User: The target is a TolC family protein from Christiangramia: MKLKLILLSIFLCFCTDLSSQKKLNRPSGIVGIKSIDSIVAQSFDLYDLLFDYETRIKEGELLCPEDICEVEKIFLNSENIIQEAIAAKVHFKKKNVITRTQATIHLEKAKRAVYYSRTASEKILLAQNVNYE

The starting binder is a nanobody (VHH): QVQLVESGGGLVRTGGSLRLSCAASGSLFGKFSVKWYRQAPGLQREWIATIFSINLVKYASSVEGRFTGSRENEETVYLYLNNLEPEDTAVYYCEVIDYEDVESYWGQGTQVTVSS

Modelled complex:
Amino acid sequence: MKLKLILLSIFLCFCTDLSSQKKLNRPSGIVGIKSIDSIVAQSFDLYDLLFDYETRIKEGELLCPEDICEVEKIFLNSENIIQEAIAAKVHFKKKNVITRTQATIHLEKAKRAVYYSRTASEKILLAQNVNYE
Amino acid sequence: QVQLVESGGGLVRTGGSLRLSCAASGSLFGKFSVKWYRQAPGLQREWIATIFSINLVKYASSVEGRFTGSRENEETVYLYLNNLEPEDTAVYYCEVIDYEDVESYWGQGTQVTVSS
Repeated sequence: MKLKLILLSIFLCFCTDLSSQKKLNRPSGIVGIKSIDSIVAQSFDLYDLLFDYETRIKEGELLCPEDICEVEKIFLNSENIIQEAIAAKVHFKKKNVITRTQATIHLEKAKRAVYYSRTASEKILLAQNVNYE
Repeated sequence: QVQLVESGGGLVRTGGSLRLSCAASGSLFGKFSVKWYRQAPGLQREWIATIFSINLVKYASSVEGRFTGSRENEETVYLYLNNLEPEDTAVYYCEVIDYEDVESYWGQGTQVTVSS
């Protein structure tokens, strides 16, 4: 009895690991601070483009040179967005507690999306380079 | 925290060459891009090159063709300065951006002086 419950619990843990591969979700709504909302939009627009490329690769598609050029743009844009986010951090200090909390949450989600986009695009690009001499 | 140390600056004659290095403590596995800047006395800091982790290097037009950036390993990058001119006299800085933590790290700078 107890051993069967332990084995079932182990199987349920493995099933929850699959859910950790879900697509990152764009925050609902906007904060109302132009610089923050722009960074969030750019971050998730970039992430959505990359997610489409990763899905195509997972389904067995070979990317053409035009696609690789677009993935390089995703990588470069991810670095630019992070620099904009660094510059924007100071612009909501004077807002009320609710707005500051929303801005922090939205920026953290944007940072996750941009970091993922940079890391995944880098991996794709380095894999394409490894075979050239 | 990541700490950066620039080195390789010095005094050189017009037409000479130098190799600058940027070494990062705590930089792991080559995940960061490295940016080079310079600042001459009384001028604004000028971006001059970015060495990306994807084996791509971009240069400012003022130095393109004369300067070459390369990544030595996960903790060290080089900037080769060739055909130096007196106008290249400046303190040279490297910057690393930690894209995971959204932080910027700078070195203390290394002086490059080009004599006529």

How does it sit on the target?

Model: All structures and binding effects here are computed, not measured. Numbering is sequential along each chain, rather than following an antibody scheme.

The nanobody lies against a helical surface. In CDR1, S33 and K35 hydrogen-bond to target E79 and Q83 respectively, and the K31 backbone to target R118. In CDR2, F52 rests on target F75, L76 and E79, I54 meets target F75, E122 and L125, and S53 hydrogen-bonds to target R118 and E122. In CDR3, Y99 lies against target E79, I82 and R118, while V102 covers target I82, A85, I86 and K111.

User: Could S33T with F52I boost binding?

Model: No, predicted binding drops sharply. The original serine hydrogen-bonds to target E79, and the phenylalanine covers target F75, L76 and E79. The mutant cannot be placed reliably, so its contacts are unknown. Branched side chains may fit poorly here, or the ring may be missed, but neither mutation is isolated.

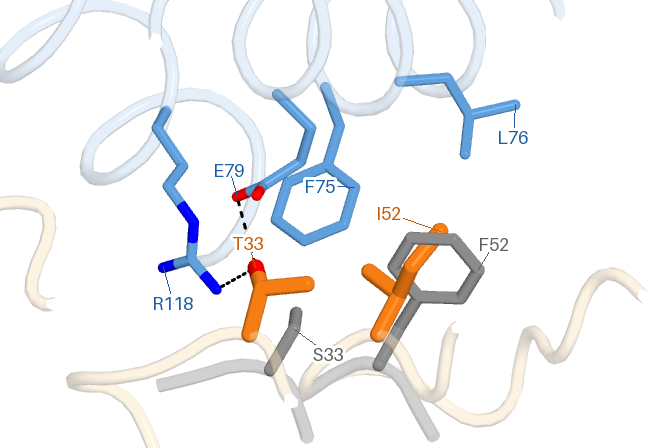
S33T and F52I near target F75, L76, E79 and R118, with old side chains gray, new ones orange and target residues blue. These views use one predicted model apiece and draw its polar contacts as dashes; the text goes by what most predictions agree on, which may be fewer bonds.

User: Does F32Y make the binder less effective?

Model: No, it is predicted to be about equally effective. Either ring only grazes target R118, so the added hydroxyl probably has little to engage. The starting sequence remains the best design so far.

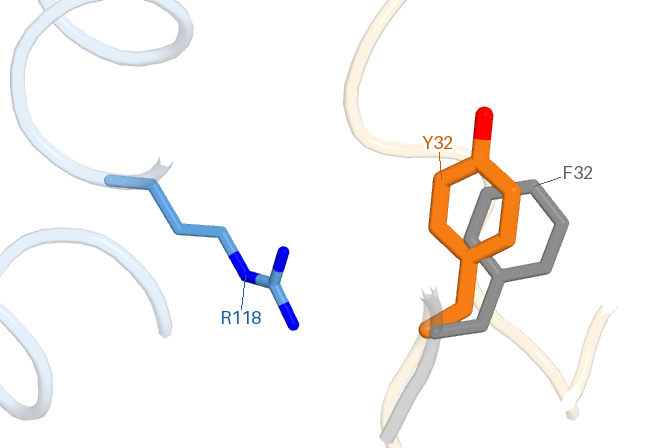
F32Y beside target R118.

User: Does F52Y with V102L give better affinity than the best design so far?

Model: Yes, predicted affinity is better, and both mutations carry forward. Binder Y52 keeps the ring's contacts with target F75, L76 and E79. Binder L102 retains target I82 and K111 and the backbone hydrogen bond to target K89, but gives up A85 and I86. A longer aliphatic side chain may fill that surface better, although the contacts show no obvious gain and either mutation could be responsible.

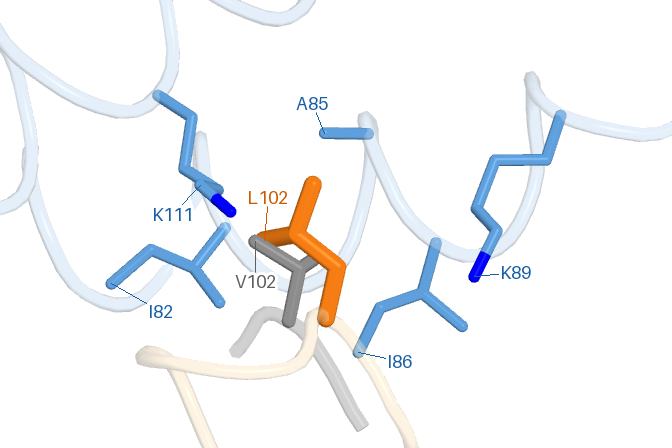
V102L among target I82, A85, I86, K89 and K111.

User: Which way does binding move with F32D and Y52L?

Model: Steeply downward, in the prediction. Binder F32 skims target R118, whereas D32 finds no stable partner. Binder L52 still touches target F75 and L76 but no longer E79. Elsewhere, binder K58 gains contact with target L76, but binder E100 loses target Y115, and binder L102 its backbone bond to target K89. Position 52 may need a broad aromatic face, though the new charge at 32 could also cost.

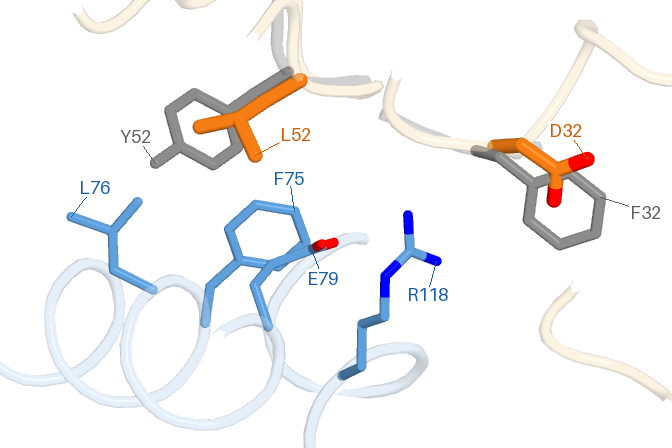
Y52L and F32D with target F75, L76, E79 and R118.

User: Is I54W with N55M harmful or helpful to the complex?

Model: Very harmful, as modelled. Beforehand, binder I54 nestles against target F75, E122 and L125, and binder N55 just brushes target L126. Afterwards, no dependable binding arrangement emerges. Tryptophan may be too bulky for the isoleucine's place, but its effect cannot be separated from the methionine's.

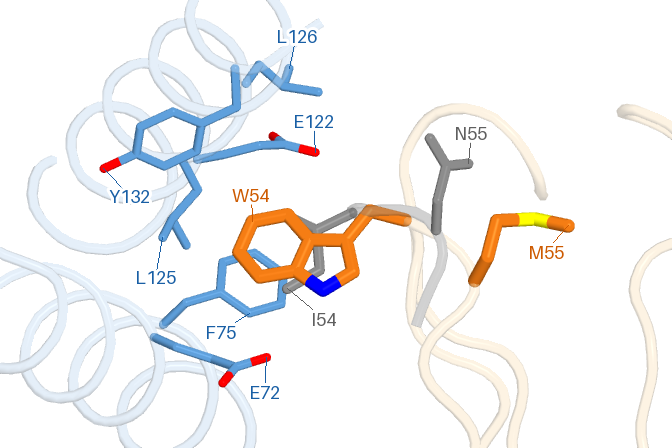
I54W and N55M near target F75, E122, L125, L126 and Y132.

User: Does I97N improve binding?

Model: Yes, predicted binding improves, and N97 joins the best design so far. The isoleucine touches target Q83 and I86, while the asparagine keeps only I86. Binder L102 picks up target A85, and binder E100 loses its hold on target Y115. A smaller polar residue may suit a spot next to the target's glutamine, but the contacts do not clearly explain the gain.

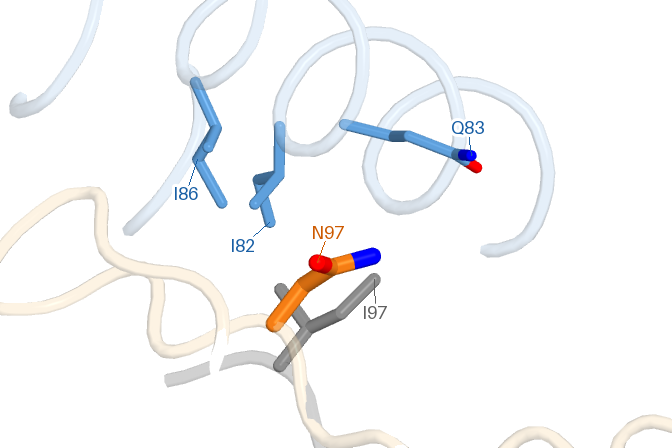
I97N beside target I82, Q83 and I86.

User: Could L56K with L102V strengthen binding?

Model: No, it is expected to weaken binding greatly. Binder residue 56 moves from target Y132 to target E72 and L76, forming a salt bridge with E72. Binder V102 keeps target A85, I86 and K111 but loses target L107 and the backbone bond to K89. The new charge pair is evidently not enough to make this combination favorable.

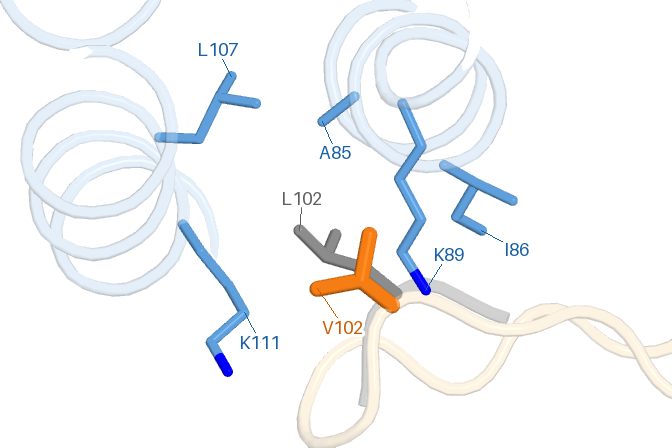
L102V with target A85, I86, K89, L107 and K111.

User: Does L56K alone render the binder less effective?

Model: No, computed binding is about the same, and the mutation is not kept. The lysine again trades target Y132 for E72 and L76, this time without a salt bridge. Since that exchange is tolerated, the previous design's large loss probably comes from shortening binder L102 to valine.

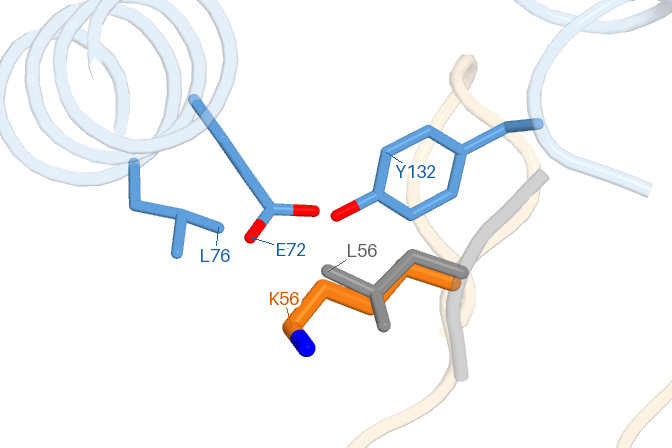
L56K near target E72, L76 and Y132.

User: Does N55K give better affinity than the best design so far?

Model: No, predicted affinity is about equal, so N55 stays. The asparagine makes only glancing contact with target Y132, and the lysine settles on nothing, although binder E100 regains contact with target Y115. In this design, position 55 seems to contribute little.

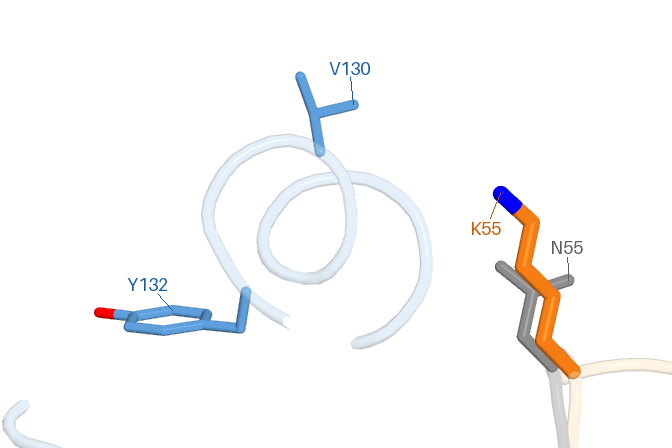
N55K near target V130 and Y132.

User: For S33F with Y99F, what is the direction of any change?

Model: Upward: predicted binding improves, and both mutations carry forward. Binder F33 exchanges the serine's hydrogen bond to target E79 for ring contact with target F75, E79 and R118. Binder Y99 touches target I82, Y115 and R118, hydrogen-bonding to R118. Its replacement leaves R118 and sits among target I82, A85, A110, K111, V114 and Y115, with a backbone bond to Y115. Losing the hydroxyl plausibly lets the ring enter this largely nonpolar pocket.

Binder N55 also gains hydrogen bonds to the backbone of target N131 and Y132, while binder S53 loses its bond to target R118. The credit belongs to the pair.

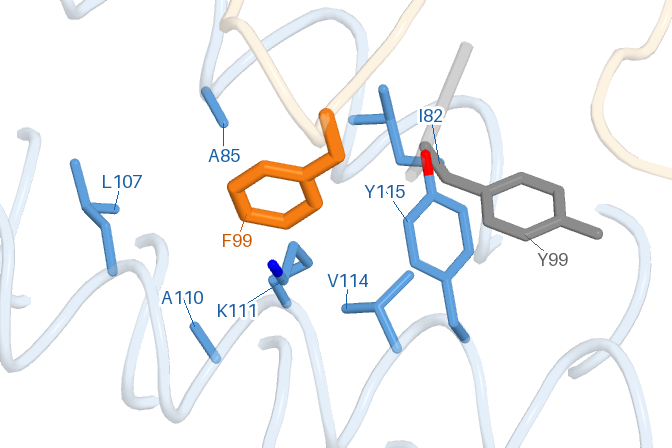
Y99F among target I82, A85, A110, K111, V114 and Y115.

User: Is F33Q with L102F helpful or harmful?

Model: Strongly harmful to predicted binding. Binder Q33 hydrogen-bonds to target E79 but lacks the ring's contacts with target F75 and R118. Binder F102 loses target K89, including the backbone bond, and reaches target I82, K111 and V114. Those residues also line the pocket holding binder F99, so the rings may compete, though the loss of F33 could matter as much.

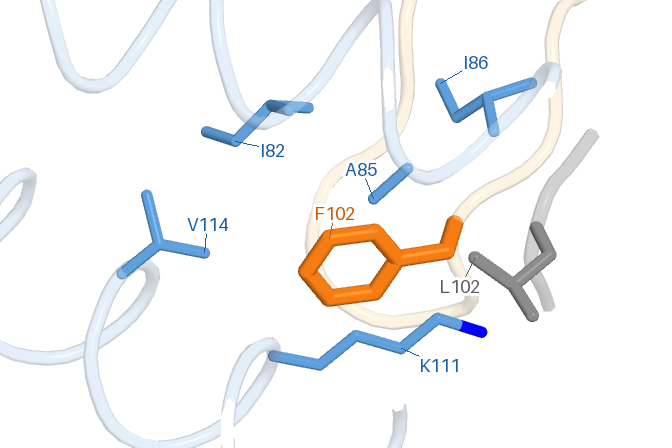
L102F, with the old binder laid onto the new pose, near target I82, A85, I86, K111 and V114.

User: Does I54V with F99D improve binding?

Model: No, it makes modelled binding far worse. The shorter binder V54 no longer reaches target L125. Binder D99 keeps only target I82 from the phenylalanine's pocket and loses the backbone bond to target Y115. Burying a carboxylate among nonpolar groups is costly, which makes F99D a likely contributor, although it is not tested alone.

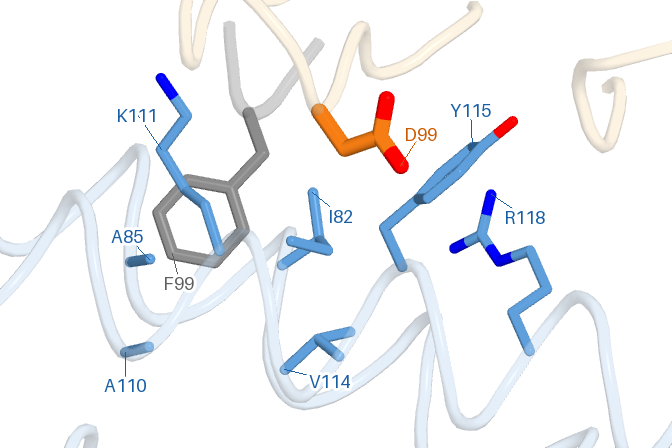
F99D with target I82, A85, A110, V114, Y115 and R118.

User: Could F33Y with F99M boost binding?

Model: No, a large reduction is predicted. Binder Y33 and M99 keep the same target partners as the phenylalanines, so their own contacts do not explain it. Farther away, binder N55 loses its bonds to target N131 and Y132, and binder L56 leaves target E72. Flexible methionine may fill the pocket less snugly, or the added hydroxyl may disturb the fit.

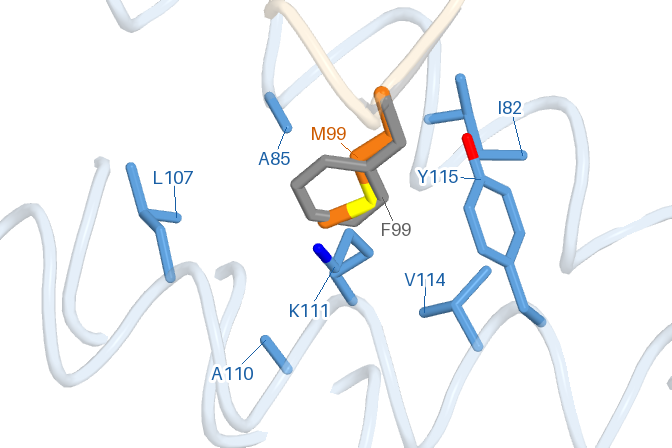
F99M among target I82, A85, A110, K111, V114 and Y115.

User: Does L102A make the binder less effective?

Model: Yes, it is predicted to be much less effective. The leucine lies against target A85, I86 and K89, with its backbone bonded to K89. With alanine, the binder has no trustworthy placement. As the only mutation, this suggests that the leucine's nonpolar bulk is an anchor that a methyl group cannot replace.

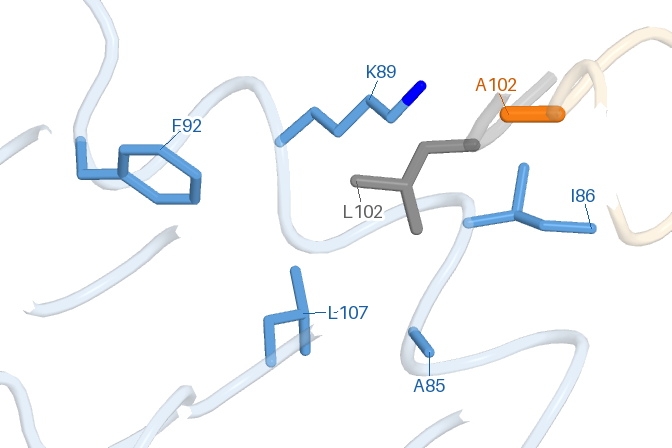
L102A near target A85, I86, K89, F92 and L107.

User: Does E103S give better affinity than the best design so far?

Model: No, computed affinity is far poorer. Binder E103 forms a salt bridge with target K89, whereas the short, neutral serine hardly reaches target I86 and K89. Losing that charge pair is the simplest explanation, though binder N55 also detaches from target N131 and Y132.

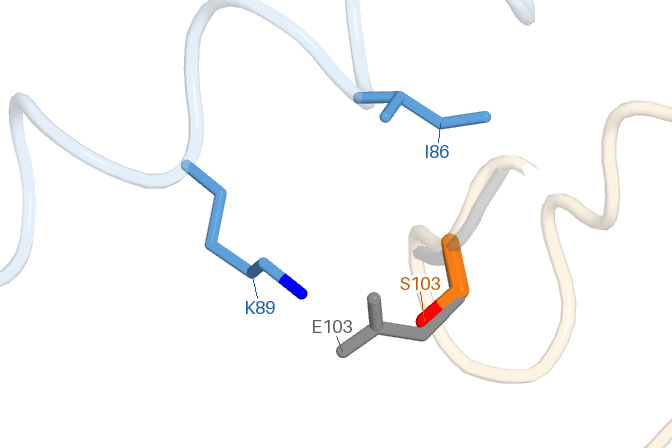
E103S beside target I86 and K89.

User: Which way does binding go with F33S and L102V?

Model: Downward, by a large predicted margin. Both restore starting residues. Binder S33 recovers its hydrogen bond to target E79 but gives up target F75 and R118. Binder V102 keeps target A85, I86 and the backbone bond to K89, while leaning on target K111 instead of K89. Binder I54 also loses target L126 and Y132. Since the backbone bond survives, reduced side-chain coverage at either mutated position seems the likelier cause.

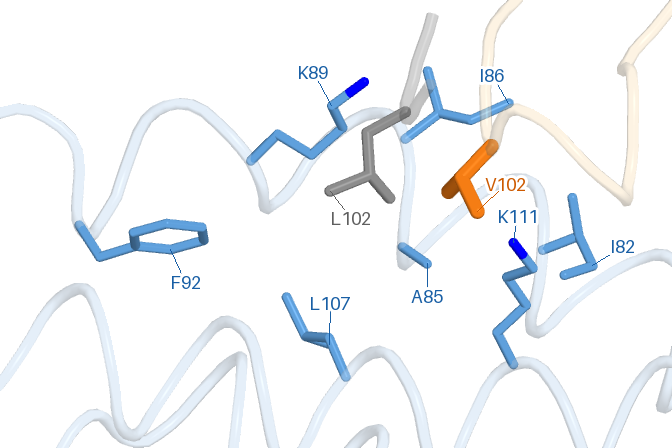
L102V with target A85, I86, K89 and K111.

User: Is I54F with F99M harmful or helpful?

Model: Harmful in the prediction, though less severely than F33Y with F99M. Binder F54 keeps target F75, E122, L125 and L126 but loses Y132, and binder N55 lets go of target N131 and Y132. Binder M99 again retains the pocket contacts. Both methionine designs fall behind, suggesting that touching the same residues need not mean fitting as well, but each carries another mutation.

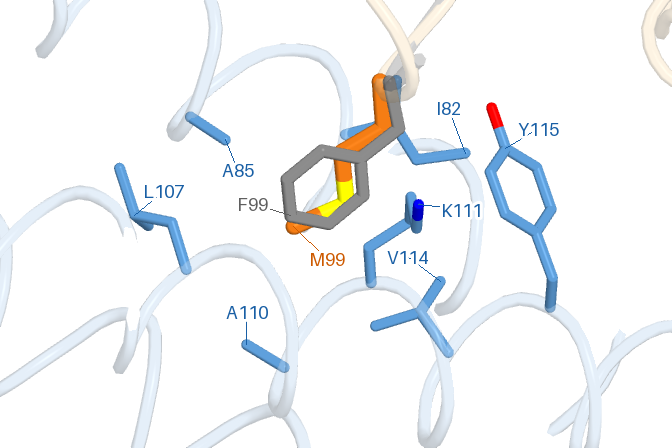
F99M near target I82, A85, L107, V114 and Y115.

User: Which design is best overall?

Model: The one carrying S33F, F52Y, I97N, Y99F and V102L. It is predicted to bind far better than the start, with a confidently modelled interface. Its sequence is: QVQLVESGGGLVRTGGSLRLSCAASGSLFGKFFVKWYRQAPGLQREWIATIYSINLVKYASSVEGRFTGSRENEETVYLYLNNLEPEDTAVYYCEVNDFEDLESYWGQGTQVTVSS

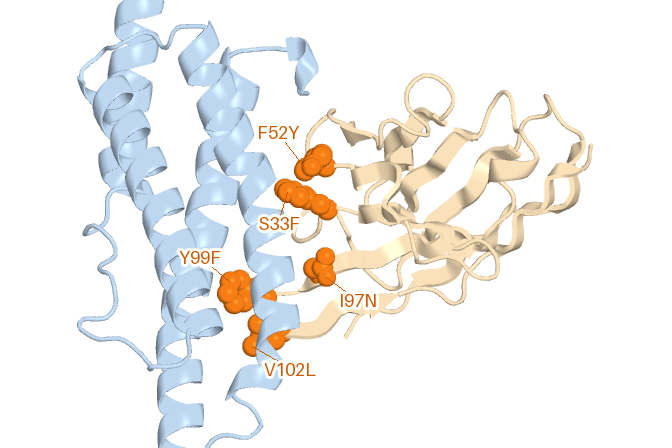
The whole final complex, with the target pale blue, the binder pale orange and side chains that differ from the start as orange spheres.

User: What does this target want from a binder?

Model: The predictions favor well-fitted nonpolar side chains flanked by charge pairs. The clearest evidence is for binder L102 against target A85, I86 and K89, binder E103 paired with target K89, and asparagine over isoleucine at binder 97, where it ends up hydrogen-bonded to target E79.

Paired mutations support phenylalanine at binder 99, in the pocket between target I82 and Y115, and at binder 33, over target F75, E79 and R118. They also point to an aromatic ring at binder 52, on target F75 and L76, and isoleucine at binder 54, by target L125. Around these, binder K58 and E100 form salt bridges with target E72 and K111 respectively, and binder N55 bonds to the target backbone at N131 and Y132.

The binder tolerates F32Y, N55K and L56K in earlier designs, without benefit. The predictions argue against shrinking binder L102 or removing the charge at 103 and, less certainly, against aspartate or methionine at 99, aliphatic residues at 52, replacing F33, or placing large rings at 54 or 102.